Nanobody recognition of a helical site on a Myb/SANT-like protein

A methionine, set among glutamates on a helix, is the most distinctive residue of the site considered here. The target is putative alcohol dehydrogenase transcription factor Myb/SANT-like-containing protein 1 from Pleocyemata, possibly a single domain of it, and the binder is a nanobody. All structures and binding outcomes are computer predictions, and none has been measured.

Target sequence: MSVPPSATDQGNVHWSREETMVLIELYRQHPCLWNVKVDMYRDRDKRAAALRQITEDMNRSGTTVTTSDVKRKIESLRNQHRRELRKMQK

Starting nanobody: QVQLVETGGGLVQPGGSLRLSCTASGFDFSSYYMTWYRQAPGKQRELVAVIGYKGSVTNYTDSVRGRFTISRDNTKNMVYLQMNSLKPEDTAVYYCNVKRSKSWGQGTQVTVSS

Modelled complex:
Amino acid sequence: MSVPPSATDQGNVHWSREETMVLIELYRQHPCLWNVKVDMYRDRDKRAAALRQITEDMNRSGTTVTTSDVKRKIESLRNQHRRELRKMQK
Amino acid sequence: QVQLVETGGGLVQPGGSLRLSCTASGFDFSSYYMTWYRQAPGKQRELVAVIGYKGSVTNYTDSVRGRFTISRDNTKNMVYLQMNSLKPEDTAVYYCNVKRSKSWGQGTQVTVSS
């Protein structure tokens, strides 16, 4: 019995709405990634460790994502949030 | 096979409370995020709340934030939804599910009416 080669989706990791909502909460729990007022905000090592922890937490549930996938999704969500804030301020 | 059994629904007046329960089997429950959904008549099923495998990561759709609380007991393979300050708009069949499962339980009816 063989394990098939990894069929990781080449070039597009799909994030379900559930996975996205979990990611948002994990991100919120790591202020060094977003809160400019914490001392660790610009600490490269603390930010890298936070991204690794988020990635491990996402993958424990059977999802297969890399730290790059997580980082990319977080940036997409931040850009979407900034666009929504600008709409509300008009 | 993934099996999900929802209980705890009922008829309540606006402002009332209900606690829904979901018993899950057929998978390694403590390794997965769990989710509550609801479906009102004539509408598509919508996400209500999610909870991470340890229970400390929770998130909610905006319409229920502050009124509903999701929790879990990994020793009993159960997930719960405490629903407070219920509104007529919360009337729906409520379902739990596990990430990416195509299996659904029967759901439990919640009706908020005077």

Numbering runs sequentially along each chain and follows no antibody scheme. The methionine is target M21, which lies against binder L47, V50 and N59. Nearby, target E18 meets binder T35, Y37 and L47, and target E19 forms salt bridges with binder K99 and R100. On a second target helix, D57 and R60 hydrogen-bond to binder Y53. Each design is made from, and compared with, the best so far, called the baseline.

The edit R100K, in CDR3, is predicted to leave binding about the same. The arginine forms a salt bridge with target E19, whereas the lysine finds no lasting partner. That bridge seems dispensable here, perhaps because binder K99 also pairs with E19. The baseline is unchanged.

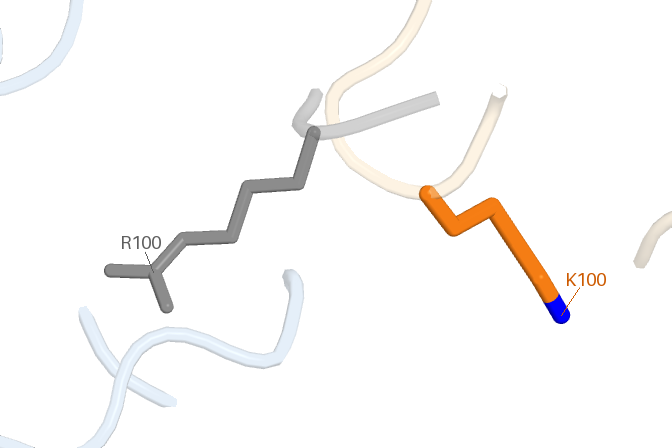
R100K with the old binder laid onto the new pose, the old side chain gray and the new one orange; target residues, blue in these close-ups, are too distant to be drawn. The close-ups each come from a single predicted structure, whose polar contacts are dashed; the text counts only contacts that most of the models share.

If Y32Q and Y33N in CDR1 are combined with Y53T in CDR2, predicted binding goes down. In the baseline, Y32 rests against target S61, Y33 against V22 and S61, and Y53 against D57 and R60. The variant cannot be placed reliably and is dropped. Smaller polar residues probably cover this surface less well than aromatic rings, although no single edit can be blamed.

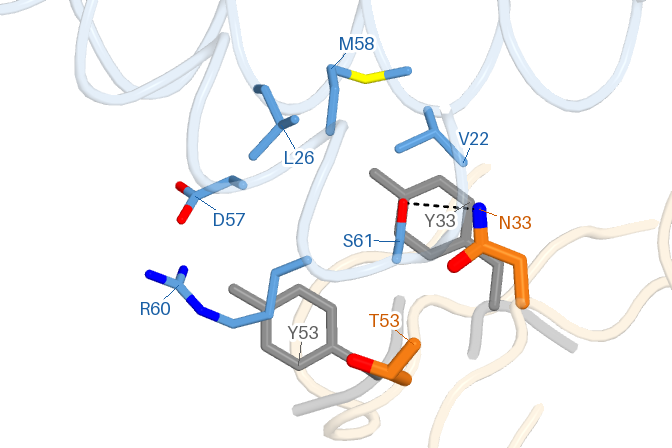
Y33N and Y53T beside target V22, L26, D57, R60 and S61.

Pairing R100K with S101N leaves modelled binding essentially unaffected. K100 gives up the arginine's bridge to target E19 but touches G62 and hydrogen-bonds to its backbone. Position 101 holds no steady contact as either residue. The exchange appears roughly even, and neither edit is kept.

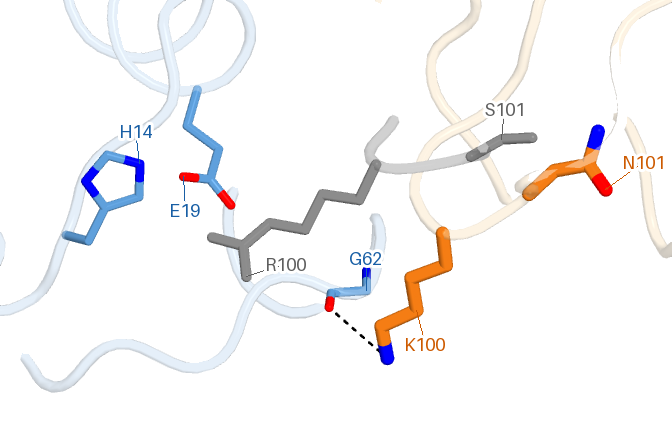
R100K and S101N near target H14, E19 and G62.

The M34K variant, in CDR1, is predicted to bind better than the baseline. Neither side chain makes steady contact with the target, so the effect is presumably indirect. Binder Y33 gains contact with target E19 and a backbone-to-backbone hydrogen bond with S61, while Y32 moves from S61 to G62. Hydrogen bonds from binder Y53 to target D57 and from K99 to T63 are lost. Position 34 usually faces a nanobody's core, so a lysine there deserves caution, but M34K enters the baseline.

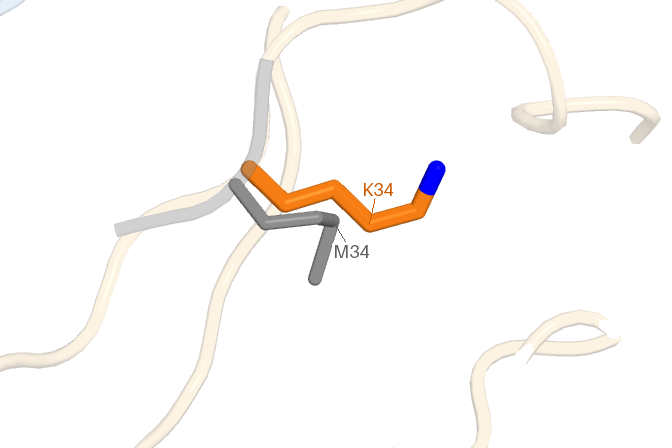
M34K, with no target residue close enough to be drawn.

For Y53G, N59S and K99R together, the predicted outcome is a large loss of affinity. Baseline Y53 lies against target R60 and S61, N59 hydrogen-bonds to the backbone of M21, and K99 pairs with E19. Glycine removes the ring, serine shortens the polar reach, and arginine keeps the charge in a different shape. No dependable pose emerges to separate these effects, and the design is discarded.

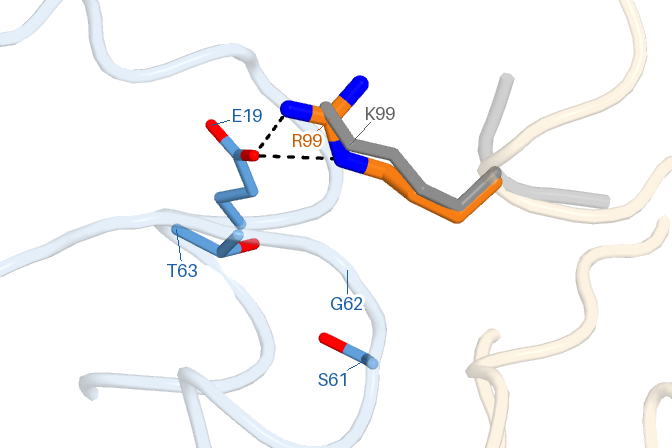
K99R beside target E19, S61, G62 and T63.

The computed binding outcome for G55E and V57I in CDR2, with R100K, is a gain. Binder I57 keeps the valine's hydrophobic contact with target L26 but loses that with E25, while E55 and K100 have no steady partners. Elsewhere, binder L47 meets target R17, and Y53 regains its hydrogen bond to D57 as binder K54 loses a salt bridge to that residue. Better seating of Y53 may contribute, but no edit can be credited alone. All three are carried forward.

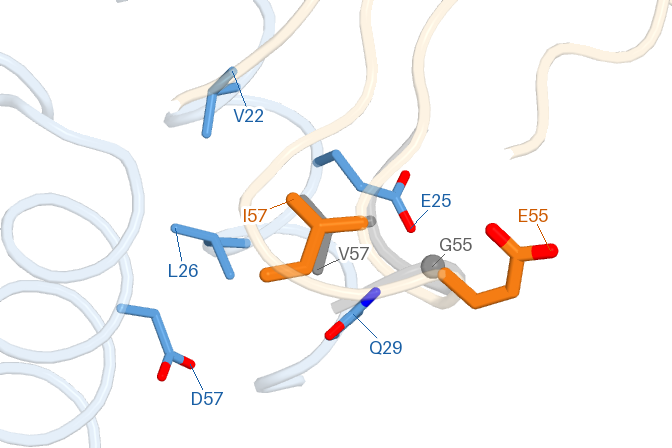
V57I and G55E near target V22, E25, L26, Q29 and D57.

According to the prediction, T58V in CDR2 would make binding no different. Threonine and valine are similar in shape, and each only grazes target E25, so the hydroxyl appears to add little. The baseline keeps its threonine.

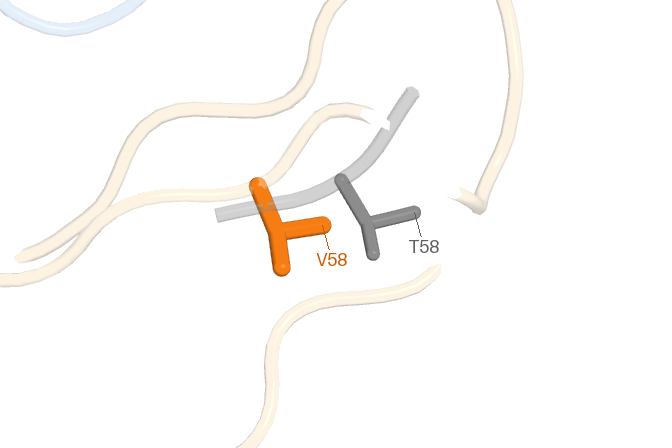
T58V, with no target residue near enough to be shown.

When G52S, Y53P and S56A are made together in CDR2, expected binding falls. Proline still touches target S61, but the tyrosine's hydrogen bonds to D57, R60 and S61 disappear. A56 lacks the backbone hydrogen bond that S56 makes with target Q29, and S52 only brushes V22 and S61. The pose shifts, breaking the backbone bond from binder Y33 to target S61 and bringing binder R65 near the like-charged target R28. New contacts with target E18 and R60 apparently do not compensate, and the edits are dropped.

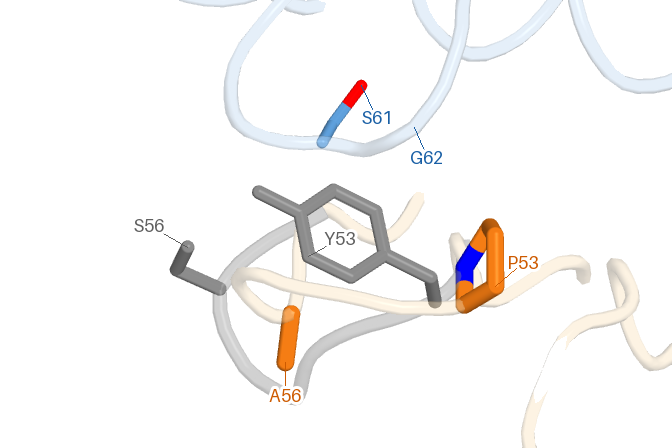
Y53P and S56A near target S61 and G62, with the old binder laid onto the new pose.

The single edit V50G, in CDR2, gives far poorer predicted binding. The valine sits against target M21 and V22, the hydrophobic patch of this otherwise acidic helix face, and without it no reliable complex is found. Glycine probably leaves the patch uncovered and may also loosen the binder's strand. V50 is retained.

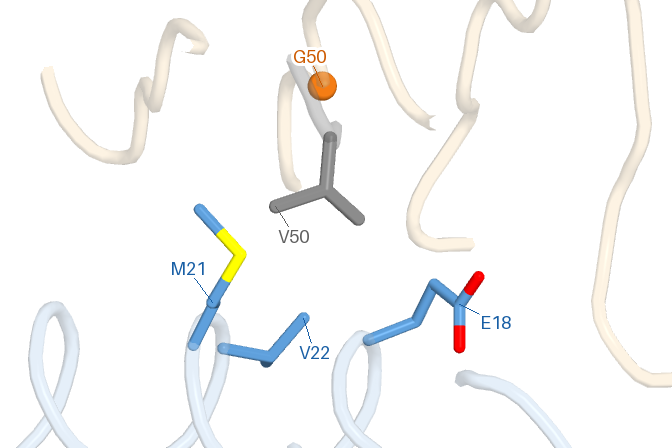
V50G facing target E18, M21 and V22.

A variant carrying T35S and Y53R performs worse than the baseline in the prediction. The smaller S35 only skims target E18. R53 still touches target R60, but sets positive charge against positive charge and lacks the tyrosine's hydrogen bonds. Binder Y33 also loses its hold on target S61, although K54 recovers its bridge to D57. Repulsion and looser packing are both plausible causes, and neither edit is adopted.

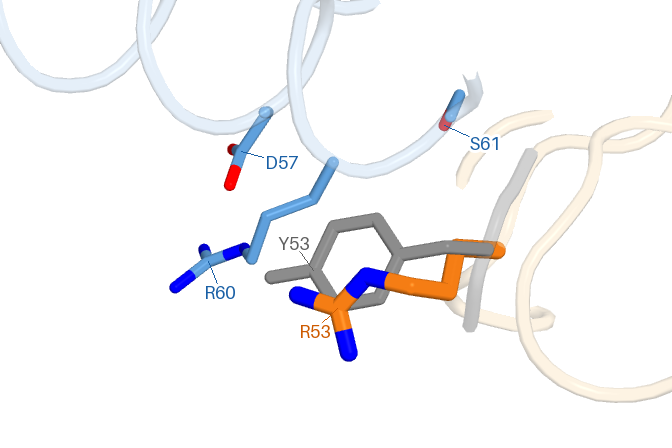
Y53R beside target D57, R60 and S61.

With T58R and N59Q, the prediction is a loss of affinity. R58, like the threonine, scarcely reaches target E25 and forms no salt bridge with it. Q59 stays against target M21 but loses the hydrogen bond to its backbone, which suggests that the longer side chain misplaces the amide. The pair is set aside.

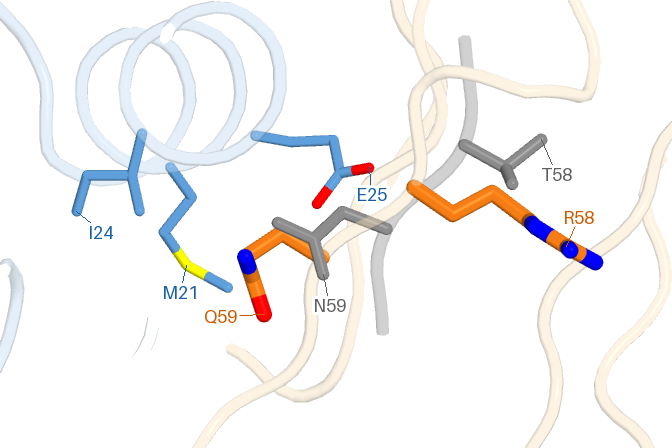
N59Q and T58R near target M21, I24 and E25.

Relative to the baseline, T58S with K99G yields a gain in modelled binding. Position 58 remains at the fringe of target E25. Glycine gives up the contact and backbone hydrogen bond that K99 has with target G62, but binder K100 now forms a salt bridge with E19. Removing the neighbouring side chain may let CDR3 bring K100 into place, though neither edit is tested alone. Both join the baseline.

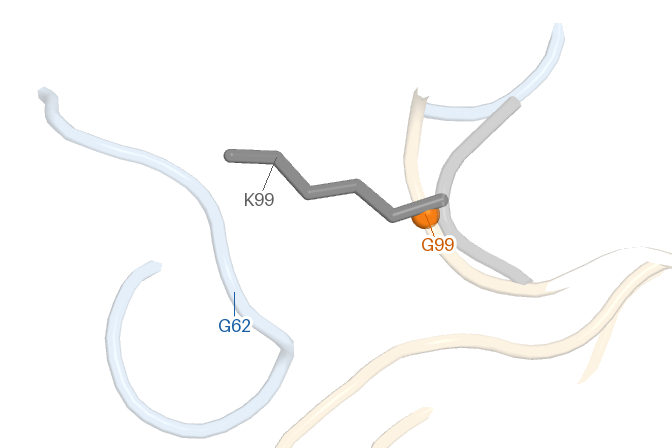
K99G near target G62.

On this prediction, Y53P by itself would make binding weaker. Proline touches target R60 and S61 but loses contact with D57 and all of the tyrosine's hydrogen bonds. The salt bridge from binder K54 to target D57 returns, apparently without making up the difference. This isolated edit shows the value of tyrosine over proline, whether through its contacts or its freer backbone, and Y53 stays.

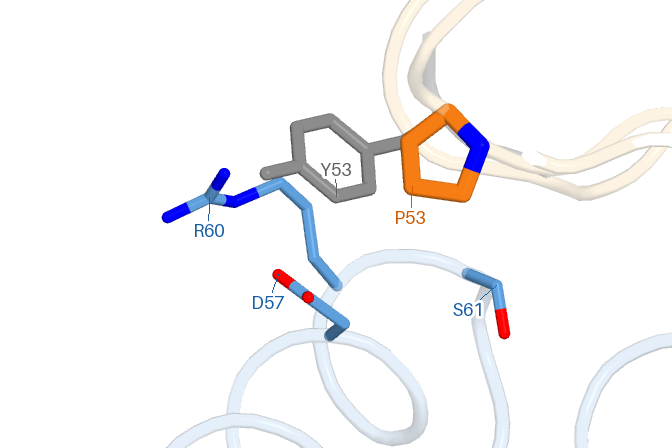
Y53P beside target D57, R60 and S61.

If S31N, Y32T and V50N are introduced together, predicted binding drops sharply. In the baseline, S31 bonds backbone to backbone with target G62, Y32 leans on the same residue, and V50 covers M21 and V22. The variant has no credible pose and is not kept. A polar amide is probably ill suited to the hydrophobic patch, consistent with V50G, but the CDR1 edits may share responsibility.

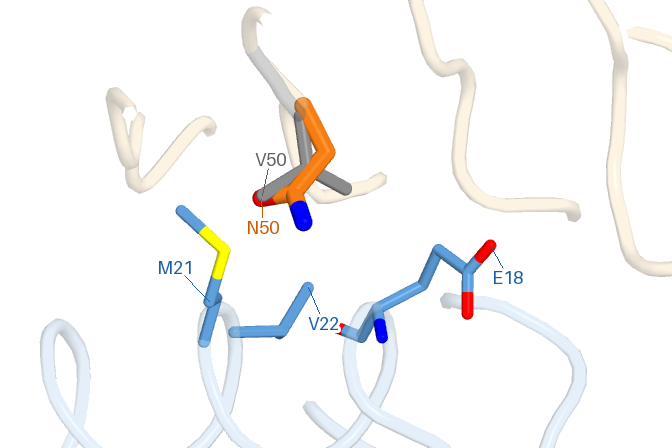
V50N near target E18, M21 and V22, with the variant laid onto the earlier design's pose.

Combining Y33W, N59H and K100R leads to much poorer computed binding. Baseline Y33 fits among target E18, E19 and S61, N59 bonds to the backbone of M21, and K100 pairs with E19. Each replacement is bulkier, so crowding is possible, but the pose is too uncertain to show it. The baseline stands.

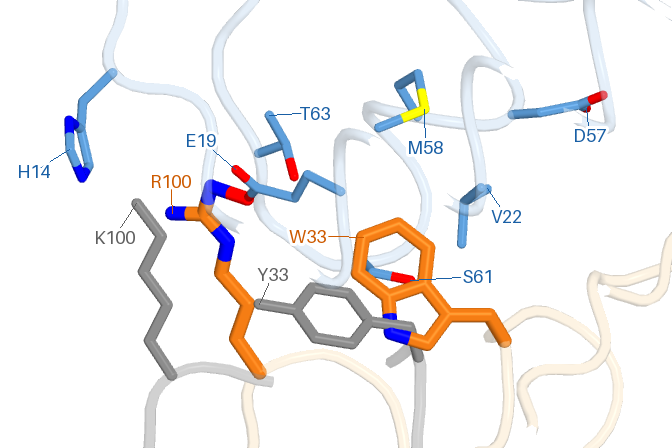
Y33W and K100R with target residues including E19, V22, D57 and S61.

The variant with Y53W, S58N and N59M is expected to perform far worse than the baseline. Tryptophan is aromatic but lacks the hydroxyl that tyrosine offers to target D57 and R60, and methionine cannot replace the asparagine's side-chain hydrogen bonding at M21. S58 has little contact to lose. With no trustworthy pose, these explanations remain tentative, and the edits are dropped.

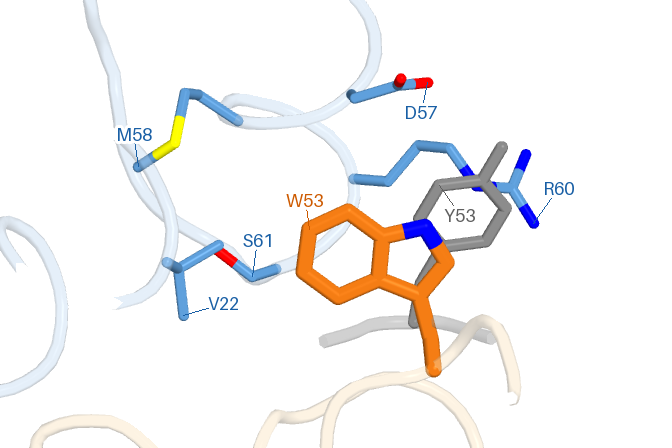
Y53W near target V22, D57, M58, R60 and S61.

For Y32P, Y53L and S58G, the predicted result is a large loss of affinity. Proline replaces the ring that meets target G62 and may distort CDR1, leucine offers no polar group to target D57 or R60, and glycine adds flexibility to CDR2. The complex cannot be modelled with confidence, so the contributions are unresolved and the baseline is retained.

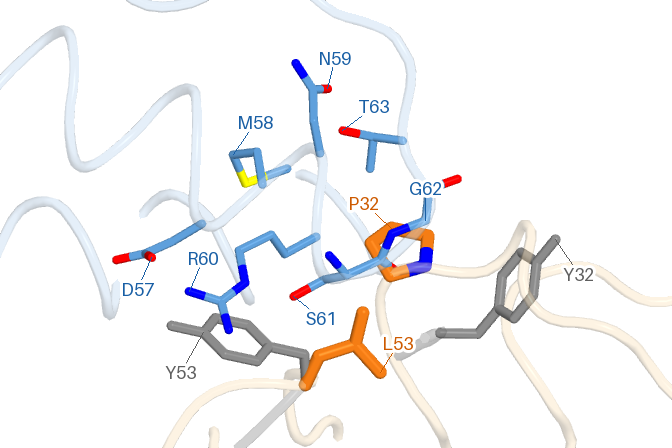
Y32P and Y53L near target D57, R60, S61 and G62, with the variant laid onto the earlier design's pose.

The best design overall carries M34K, G55E, V57I, T58S, K99G and R100K. It is predicted to bind far better than the starting nanobody, with a confidently modelled interface.

Final nanobody: QVQLVETGGGLVQPGGSLRLSCTASGFDFSSYYKTWYRQAPGKQRELVAVIGYKESISNYTDSVRGRFTISRDNTKNMVYLQMNSLKPEDTAVYYCNVGKSKSWGQGTQVTVSS

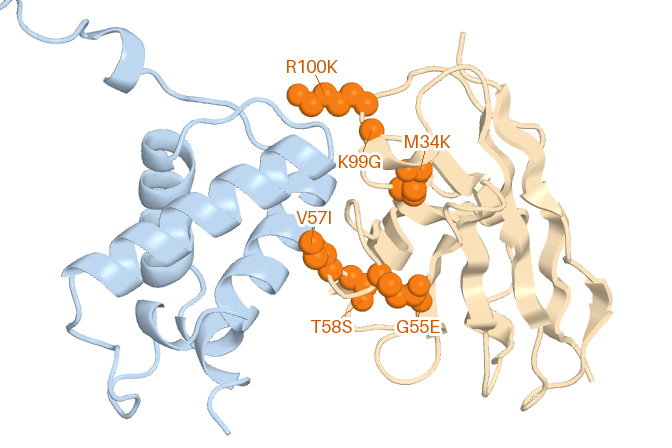
The whole final complex, with the target pale blue, the binder pale orange and side chains that differ from the start shown as orange spheres.

The predictions favor a binder that covers target M21 and V22 with hydrophobic side chains, valine at position 50 supported by L47, and presents tyrosine at position 53 to target D57, R60 and S61. These two positions have the clearest support from single edits. Evidence from combined edits also favors asparagine at 59 for the backbone of target M21, and tyrosines at 32 and 33 as CDR1 runs along target S61 and G62. In the final model, binder T35 and Y37 hold target E18, S56 bonds to Q29, I57 covers L26, and K100 supplies a positive charge to E19.

Binder position 58 appears tolerant of small side chains, and the predicted gains come largely with edits that make little direct contact and may help seat their neighbours. The predictions argue against stripping the side chain at 50 or placing proline at 53. Less directly, they discourage a polar residue at 50, a positive charge facing target R60, and replacements at 59 that forfeit the hydrogen bond to the backbone of target M21.